Target, a GFA family protein from Alphaproteobacteria (the sequence may be one domain of it): MADHEIAHHGSCLCGAIGFIAAGAPNWVGICHCSTCRRATGGVLMAAAGFSRARVKFSGAPARSYRSSSEVQRKFCGMCGSSLSYENERWPDDIHLMVANFARADLLRPQFHIFAGERLPWLEIVDGLPHYRGTPSEGVLES
Starting binder, a 78-residue minibinder: DSKAYQKALKKAKTPDAVVSLFLDVIVEYGEIDEEEVLAIFRLFEKYERAKKGGEPDKAKKAFKKFRKRLKKFIKKLD

Predicted structure:
């Protein structure tokens, strides 16, 4: 583990909202579900999971959208940047969008979830497990 | 302020509470000694690696060092 992974910084596009995350993430993964694609405007969503105690936001308050009974998605009200996915089933966890980290290149994904919803023209050959849904639902690997 | 954080540190009973306090200090004080902040984070990383590696004695030692250095850092903010 490289020394520069001991504290991670990031922000929204306009800089109004910043964050710091202590230590290595618990995991880094890529979600292909249609909700995550619509929420970010991307063809996939890369997120890093942290314990909430290891994350602090600063600057302007984030706006929130409740996309389901259990899920809130935080974003910057000034520039629209998607910031976090927060699920009430895991109240001590927060998922931060990898794209917002200053050193996003250091946050290497370890797996794909909801790969059954991957856009069919998107080919990713990375040697990682591609789960059809969550990991308990098995590996898609064609 | 520094005194409030010193009091809060005395009451912080878990590693999560201590690291959360450290982050609060970083956010409030902004432009602080980056080298010292990194040194404190490295002590927290040692704790995390020892905990994940199933080495509880190493984890306890690293956490004590993390807490002690954070305490000194907070005192210097006055």
């Amino acid at each position: 583990m490289a020394d520069h992974e001991i504290a991670h910084h990031g922000s929204c596009l306009c800089g109004a909202i910043g964050f710091i995350a202590a230590g290595a993430p618990n995991w880094v993964g890529i979600c292909h579900c249609s909700t995550c694609r619509r929420a970010t405007g991307g063809v996939l969503m890369a997120a890093a999971g942290f314990s909430r105690a290891r994350v602090k936001f600063s600057g302007a308050p984030a706006r929130s959208y409740r996309s389901s009974s259990e899920v809130q998605r935080k974003f910057c009200g000034m520039c629209g940047s998607s910031l976090s996915y927060e699920n009430e089933r895991w109240p001590d966890d927060i998922h931060l969008m990898v794209a917002n980290f200053a050193r996003a290149d250091l946050l290497r994904p370890q797996f794909h979830i909801f790969a059954g919803e991957r856009l069919p023209w998107l080919e990713i050959v990375d040697g990682l497990p591609h789960y059809r849904g969550t990991p308990s639902e098995g590996v898609l690997e064609s | 302020d520094s005194k409030a954080y010193q009091k809060a540190l005395k009451k912080a009973k878990t590693p999560d509470a201590v690291v959360s306090l450290f982050l609060d200090v970083i956010v409030e004080y902004g432009e602080i000694d980056e080298e010292e902040v990194l040194a404190i984070f490295r002590l927290f990383e040692k704790y995390e690696r020892a905990k994940k590696g199933g080495e509880p004695d190493k984890a306890k030692k690293a956490f004590k060092k993390f807490r002690k250095r954070l305490k000194k850092f907070i005192k210097k903010l006055d």

The site lay on three stretches of the target: the N-terminal segment from Met1 to His9, a strand from Ile20 to Ala22 running into a loop at Gly23 and Ala24, and the segment from Ala53 to Ser58. Much of this surface was small or greasy (Ile6, Ala7, Ile20, Ala22, Ala53, Val55), with charges at Asp3, Arg54 and Lys56. Structures and binding outcomes alike were computed with a model, not measured at the bench. Each candidate was compared with the parent, the best design so far. The starting binder was the first parent, and the model could not place it on the target with confidence, so its contacts were unknown.

The first candidate carried D16I, near the start of the binder's second helix. What Asp16 touched in the parent could not be read. Carrying D16I, the binder was predicted to bind worse than the parent, which was kept. Ile16 had no reliable contacts either. A negative charge near the start of a helix often steadies it, so its loss may have hurt, though no contact showed this.

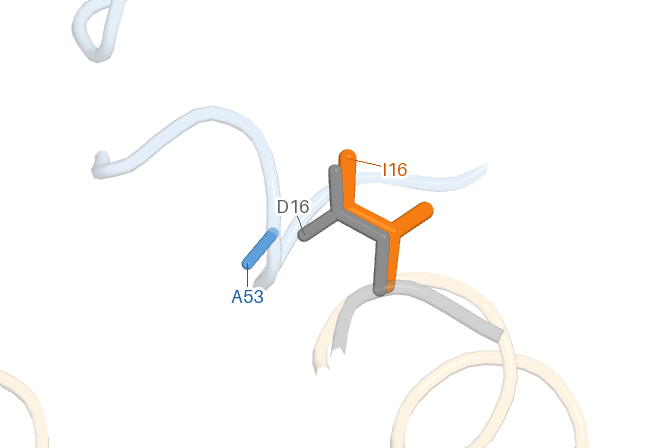
Close-up of D16I with the old binder laid onto the new pose, showing the old side chain in gray, the new one in orange and the target's Ala53 in blue. Dashes in these pictures mark polar contacts in a single prediction; the text follows the consensus of the predictions, so the two can differ.

The next candidate tested L23W, midway along the same helix, with the contacts of Leu23 still unknown. L23W was evaluated for its effect on binding to the target, and the predicted call was unfavorable. The parent stayed. Trp23 was not confidently placed, so the contacts gave no explanation; the ring system is much larger than leucine's side chain and may simply have been too bulky.

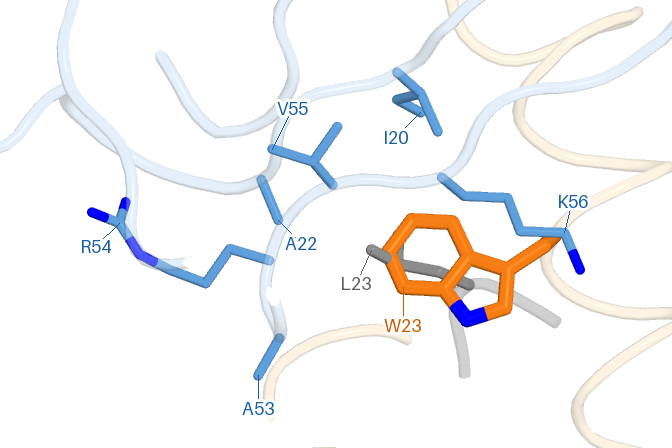
Close-up of L23W, with the target's Ile20, Ala22, Ala53, Arg54, Val55 and Lys56 drawn.

D24R came next, one position along helix 2, exchanging a negative side chain for a positive one. Again the parent offered no dependable contact for Asp24. With D24R, the predicted association of this binder with the target seemed to deteriorate, and the mutation was dropped. Arg24 had no trustworthy contact. The site already held the positive Arg54 and Lys56, so a further positive charge on the binder may have been unwelcome.

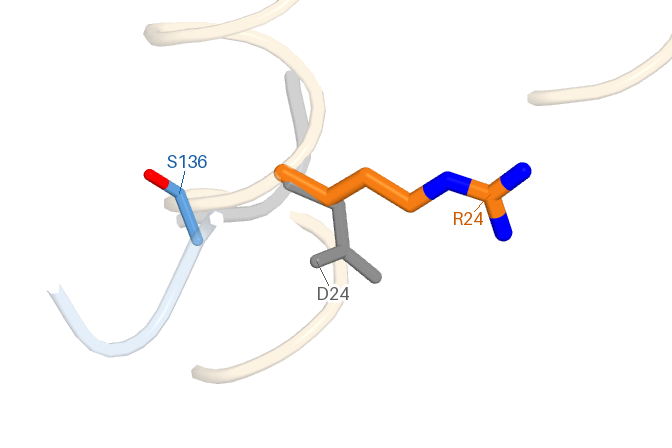
Close-up of D24R with the old binder laid onto the new pose and the target's Ser136 drawn.

Two mutations were then made together: D16V in helix 2 and E45F in helix 3. Neither Asp16 nor Glu45 had a known contact in the parent. The D16V and E45F pair compromised predicted affinity for the target, and the parent was retained. Neither new side chain was placed with confidence. Both changes swapped a negative charge for a greasy group, which may have cost solubility or helix stability, but the pair did not show which mutation mattered.

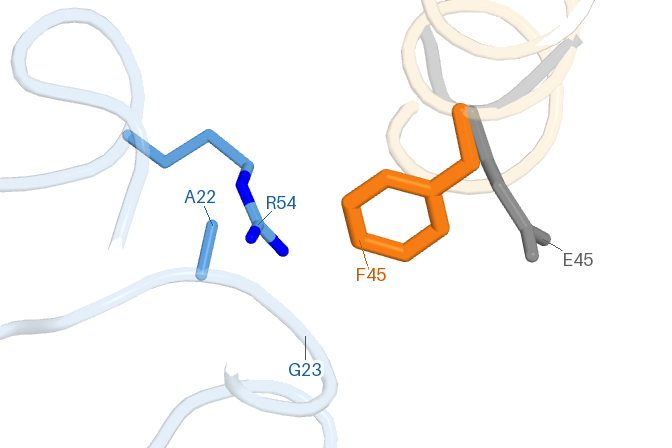
Close-up of E45F with the old binder laid onto the new pose and the target's Ala22, Gly23 and Arg54 drawn.

The following candidate paired L23F with I26M, both in helix 2, where the parent's contacts remained unresolved. In this model, L23F with I26M appeared to leave the binder worse at binding the target, so neither was carried forward. Phe23 and Met26 could not be assigned contacts. Phenylalanine is bulkier than leucine and methionine more flexible than isoleucine; either difference could have disturbed the packing, and the two were not separated.

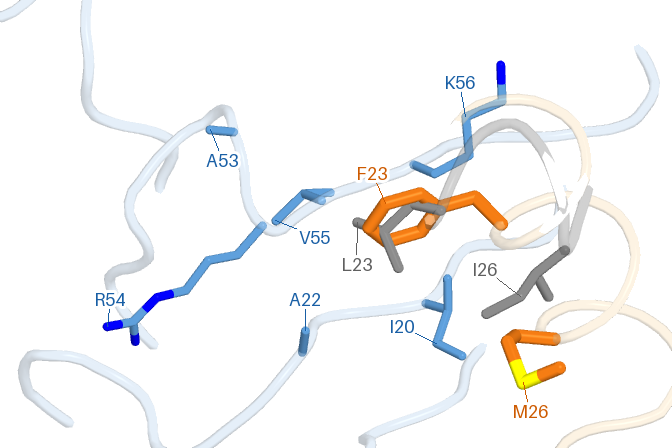
Close-up of L23F and I26M, with the target's Ile20, Ala22, Ala53, Arg54, Val55 and Lys56 drawn.

Next came I32L, in the loop between helices 2 and 3, together with E45Q in helix 3. The contacts of Ile32 and Glu45 were unknown. Carrying I32L and E45Q, the binder was predicted to bind better than the parent, and it became the new parent. Leu32 had no lasting contact with the target, while Gln45 made only slight contact with Glu5 and Ile6. Removing a negative charge near the target's Glu5 may have eased repulsion, but the gain belonged to the pair.

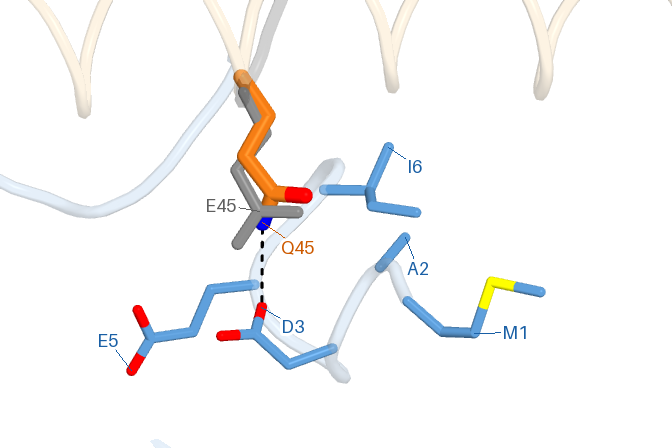
Close-up of E45Q, with the target's Met1, Ala2, Asp3, Glu5 and Ile6 drawn.

E48L was then tried on that parent, further along helix 3. Glu48 had formed a salt bridge with the target's Arg54. The E48L mutation was predicted to boost affinity for the target, and by a large margin, so Leu48 was carried forward. It now packed against Arg54. Elsewhere, the binder's Leu38 gained packing on Asp3 and the side chain of Gln45 gained a hydrogen bond to the backbone of Ala24, while Phe41 lost its packing on Ile20. Leucine can rest against the carbon-rich part of an arginine side chain, and that, with the contacts gained elsewhere, may have outweighed the lost salt bridge.

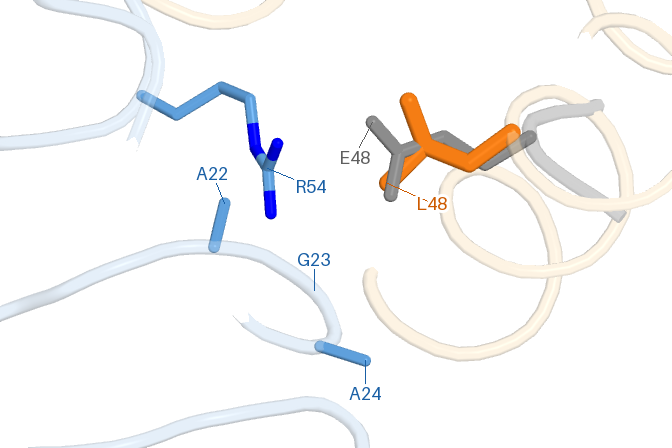
Close-up of E48L, with the target's Ala22, Gly23, Ala24 and Arg54 drawn.

Position 16 was revisited with D16A. In the new parent, Asp16 could be seen packing against the target's Ala53. D16A was evaluated for its effect on binding to the target, and the predicted call was strongly unfavorable. The parent was unchanged. Ala16 left the model without a dependable pose. Alanine is smaller and uncharged, so both the contact with Ala53 and any steadying of the helix start by the negative charge may have been lost.

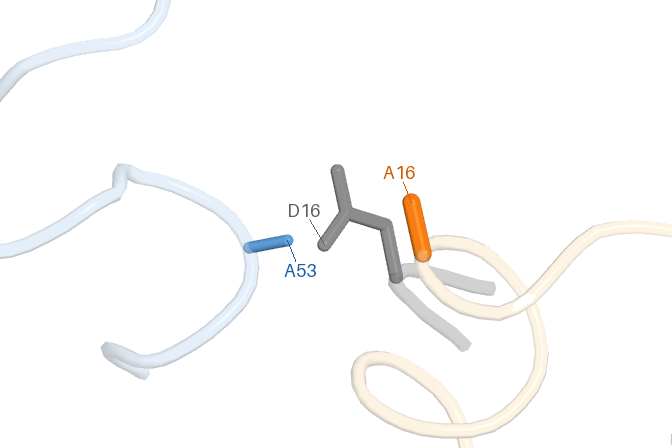
Close-up of D16A, the variant laid onto the earlier design's pose, with the target's Ala53 drawn.

The next candidate joined V27K in helix 2 with L48Y in helix 3. Val27 had packed on Lys56 and Ser58, and Leu48 on Arg54. With V27K and L48Y, the predicted association of this binder with the target seemed to deteriorate badly, and both were discarded. Neither Lys27 nor Tyr48 had a reliable contact. A lysine facing the target's Lys56 would be expected to meet like charge, which may have contributed, but the share owed to L48Y remained unknown.

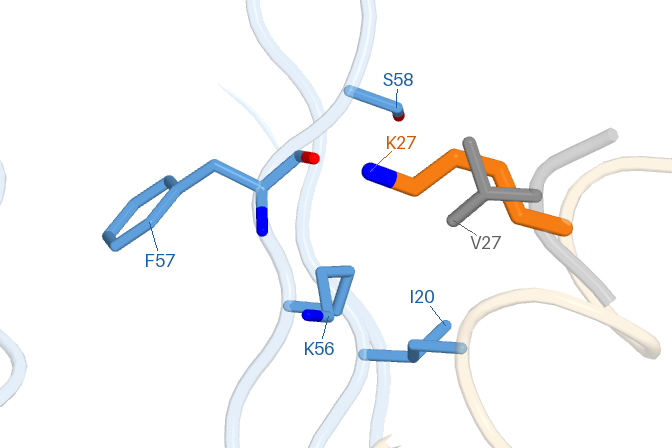
Close-up of V27K, the variant laid onto the earlier design's pose, with the target's Ile20, Lys56, Phe57 and Ser58 drawn.

F44M followed, in the middle of helix 3. Phe44 had packed its ring against the target's Ala22 and Arg54. The F44M mutation was predicted to compromise affinity for the target severely, and the parent kept its phenylalanine. No confident placement remained for Met44. Methionine is greasy too, but it lacks a flat, rigid aromatic ring, which suggested that grease alone was not enough here.

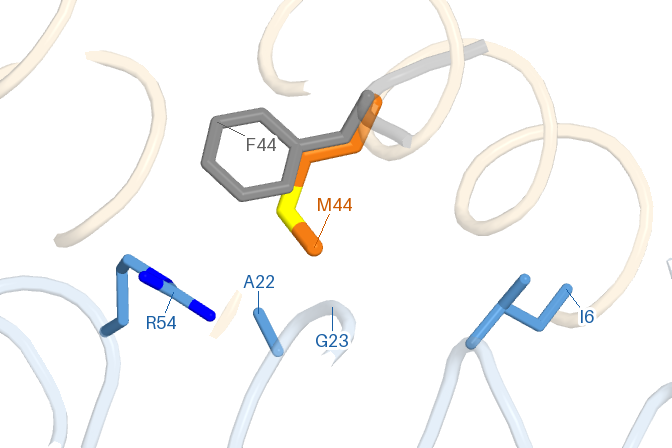
Close-up of F44M, the variant laid onto the earlier design's pose, with the target's Ile6, Ala22, Gly23 and Arg54 drawn.

L23H was then combined with R49V. Leu23 had packed across Ile20, Arg54, Val55 and Lys56 of the target, whereas Arg49, in helix 3, had only grazed Met1. In this model, L23H with R49V appeared to leave the binder far worse at binding the target, and the parent stood. His23 and Val49 were left without dependable contacts. Histidine is more polar than leucine and fits a greasy patch less well, a likely part of the loss, though R49V was not tested apart from it.

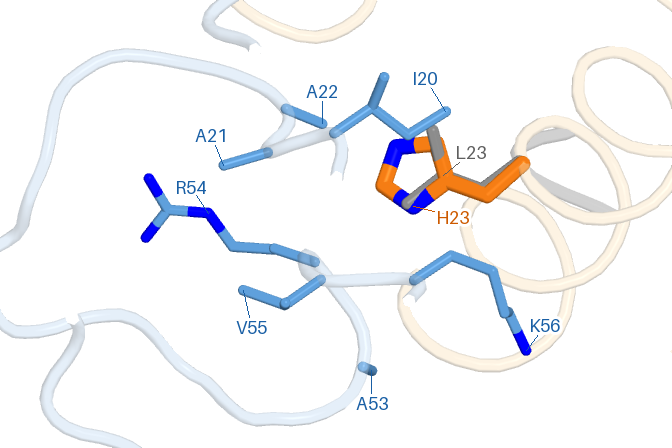
Close-up of L23H, the variant laid onto the earlier design's pose, with the target's Ile20, Ala21, Ala22, Ala53, Arg54, Val55 and Lys56 drawn.

A conservative mutation, D33E, was placed in the loop before helix 3. Asp33 had made no stable contact with the target. Carrying D33E, the binder was predicted to bind better than the parent, and Glu33 was carried forward. Glu33 made no stable contact itself, but the neighboring Leu32 now packed on the target's His9. The longer acid may have resettled the loop, though the contacts did not establish that.

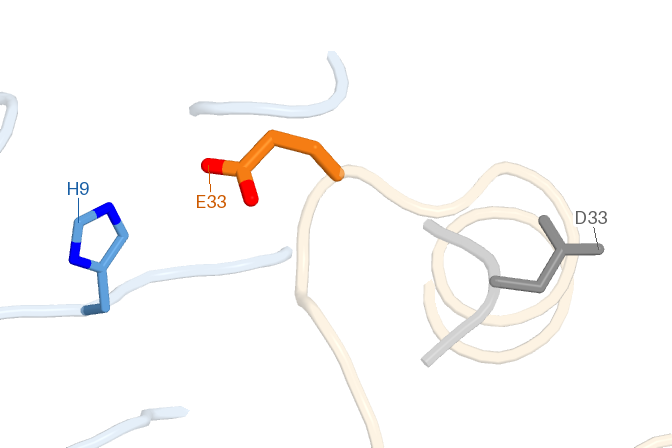
Close-up of D33E with the old binder laid onto the new pose and the target's His9 drawn.

L23P was tested on this parent, in which Leu23 packed on Ile20, Ala22, Arg54, Val55 and Lys56. L23P was evaluated for its effect on binding to the target, and the predicted call was strongly unfavorable. The parent was not replaced. Pro23 had no confidently modeled contact. Proline tends to break or kink a helix, so this mutation probably disturbed the helix as well as removing the leucine side chain.

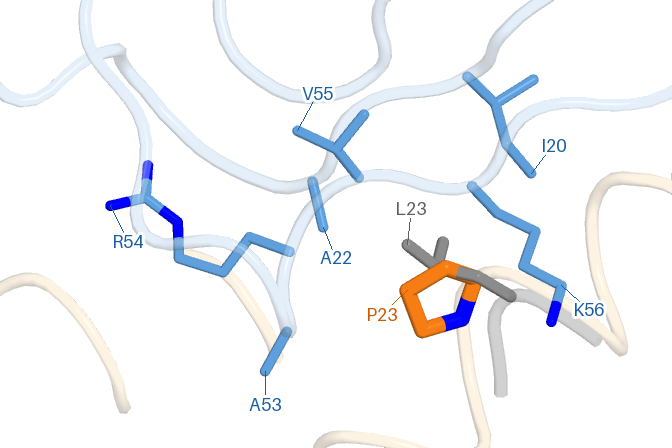
Close-up of L23P, the variant laid onto the earlier design's pose, with the target's Ile20, Ala22, Ala53, Arg54, Val55 and Lys56 drawn.

The next candidate carried L23Y and R42V. Leu23 had the same broad packing as before, and Arg42, in helix 3, had formed a salt bridge with the target's Asp3 while packing on Ile6. With L23Y and R42V, the predicted association of this binder with the target seemed to deteriorate greatly, and the parent was kept. Neither replacement had a trustworthy contact. Tyrosine is larger and more polar than leucine, and valine cannot pair with Asp3; both changes may have hurt, in unknown proportion.

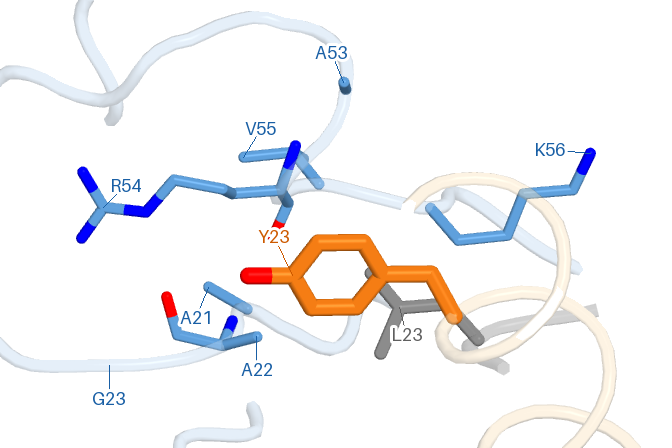
Close-up of L23Y, the variant laid onto the earlier design's pose, with the target's Ala21, Ala22, Gly23, Ala53, Arg54, Val55 and Lys56 drawn.

L38M and A39K were made side by side in helix 3. Leu38 had packed on the target's Asp3, and Ala39 had no stable contact. The L38M and A39K pair was predicted to spare affinity for the target, leaving it about the same, so the parent was not changed. Met38 packed on Asp3, Ile6 and Ala7, while Lys39 still touched nothing steadily. Methionine's long, flexible side chain may explain its wider reach, but the extra contacts brought no clear gain.

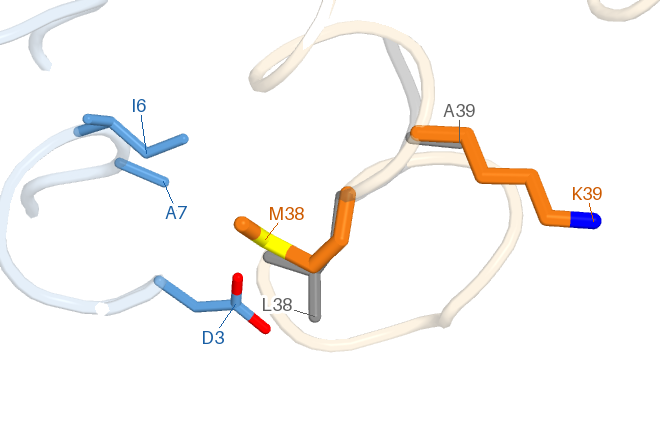
Close-up of L38M and A39K, with the target's Asp3, Ile6 and Ala7 drawn.

L23W was tried again, this time with Q45W. Leu23 still covered its five target residues, and Gln45 packed on Met1 and Ile6 while its side chain hydrogen-bonded to the backbone of Ala24. In this model, L23W with Q45W appeared to leave the binder far worse at binding the target, and both were rejected. No dependable contact survived at either position. Tryptophan's bulk may have been poorly accommodated at both, though the pair could not divide the blame.

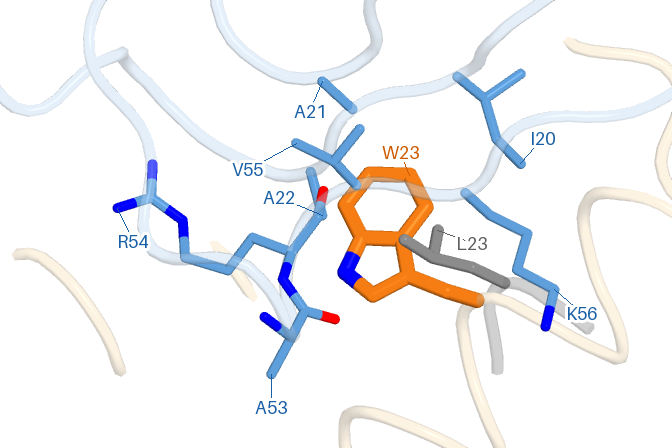
Close-up of L23W, the variant laid onto the earlier design's pose, with the target's Ile20, Ala21, Ala22, Ala53, Arg54, Val55 and Lys56 drawn.

F44L returned to the phenylalanine that packed on Ala22 and Arg54. Carrying F44L, the binder was predicted to bind worse than the parent, and Phe44 was kept. Leu44 retained only a faint contact with Ala22, and the binder's Val19 moved its packing from Ala53 to Arg54. Leucine is smaller than phenylalanine and has no ring, so it probably could not cover the same surface.

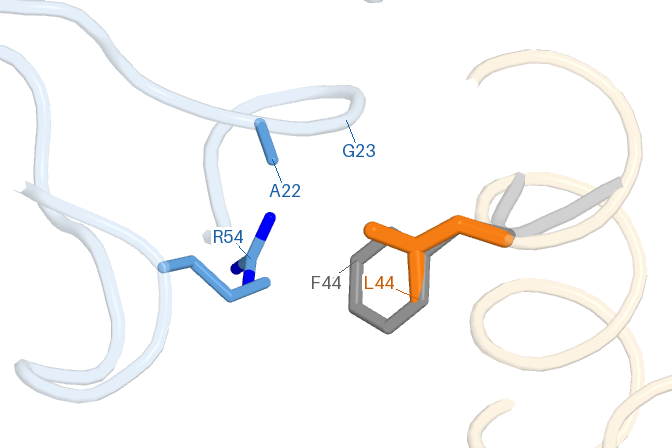
Close-up of F44L, with the target's Ala22, Gly23 and Arg54 drawn.

The best design overall was therefore the parent that had gained D33E. It differed from the starting binder by I32L, D33E, E45Q and E48L, was predicted to bind far better, and was placed on the target with confidence.

Final binder: DSKAYQKALKKAKTPDAVVSLFLDVIVEYGELEEEEVLAIFRLFQKYLRAKKGGEPDKAKKAFKKFRKRLKKFIKKLD

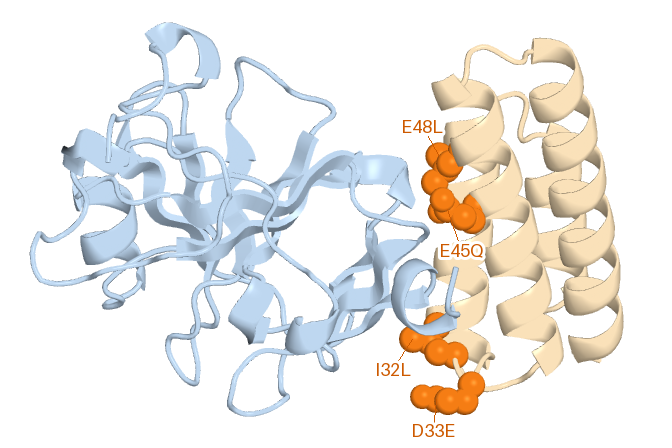
The whole final complex, with the target in pale blue, the binder in pale orange and the side chains that differ from the start as orange spheres.

For this target, the predictions favored a binder that laid two helices over the greasy surface and matched the charges around it. In helix 2, Leu23 was central, packing on Ile20, Ala22, Arg54, Val55 and Lys56. Tryptophan and proline failed there on their own, and phenylalanine, histidine and tyrosine failed in pairs, so a mid-sized, greasy, helix-friendly side chain was favored. Val19, Ile26 and Val27 extended that packing; a lysine at 27 fared badly, though only alongside L48Y. Asp24 formed a salt bridge with Lys56, and reversing its charge was unfavorable even in the starting binder. Asp16 was best kept: isoleucine and alanine each lost ground alone, as did valine in a pair.

In helix 3, position 44 favored an aromatic ring against Ala22 and Arg54, since neither methionine nor leucine replaced it. Position 48 favored leucine over glutamate against Arg54, while tyrosine was tested only with V27K. Phe41 packed on Ile6, Ala7 and Ala22, and Arg42 paired with Asp3; removing that arginine was unfavorable only in combination with L23Y. Gln45 suited a polar spot beside Ala24, and large aromatic groups there failed, but always with a second mutation. Position 38 seemed more tolerant, accepting leucine or methionine. In the loop, Leu32 reached His9 and Ile20, and Glu33 helped without a contact that explained why. The changes to avoid were bulk, polarity or a helix breaker at 23, added positive charge near Lys56, and loss of the ring at 44.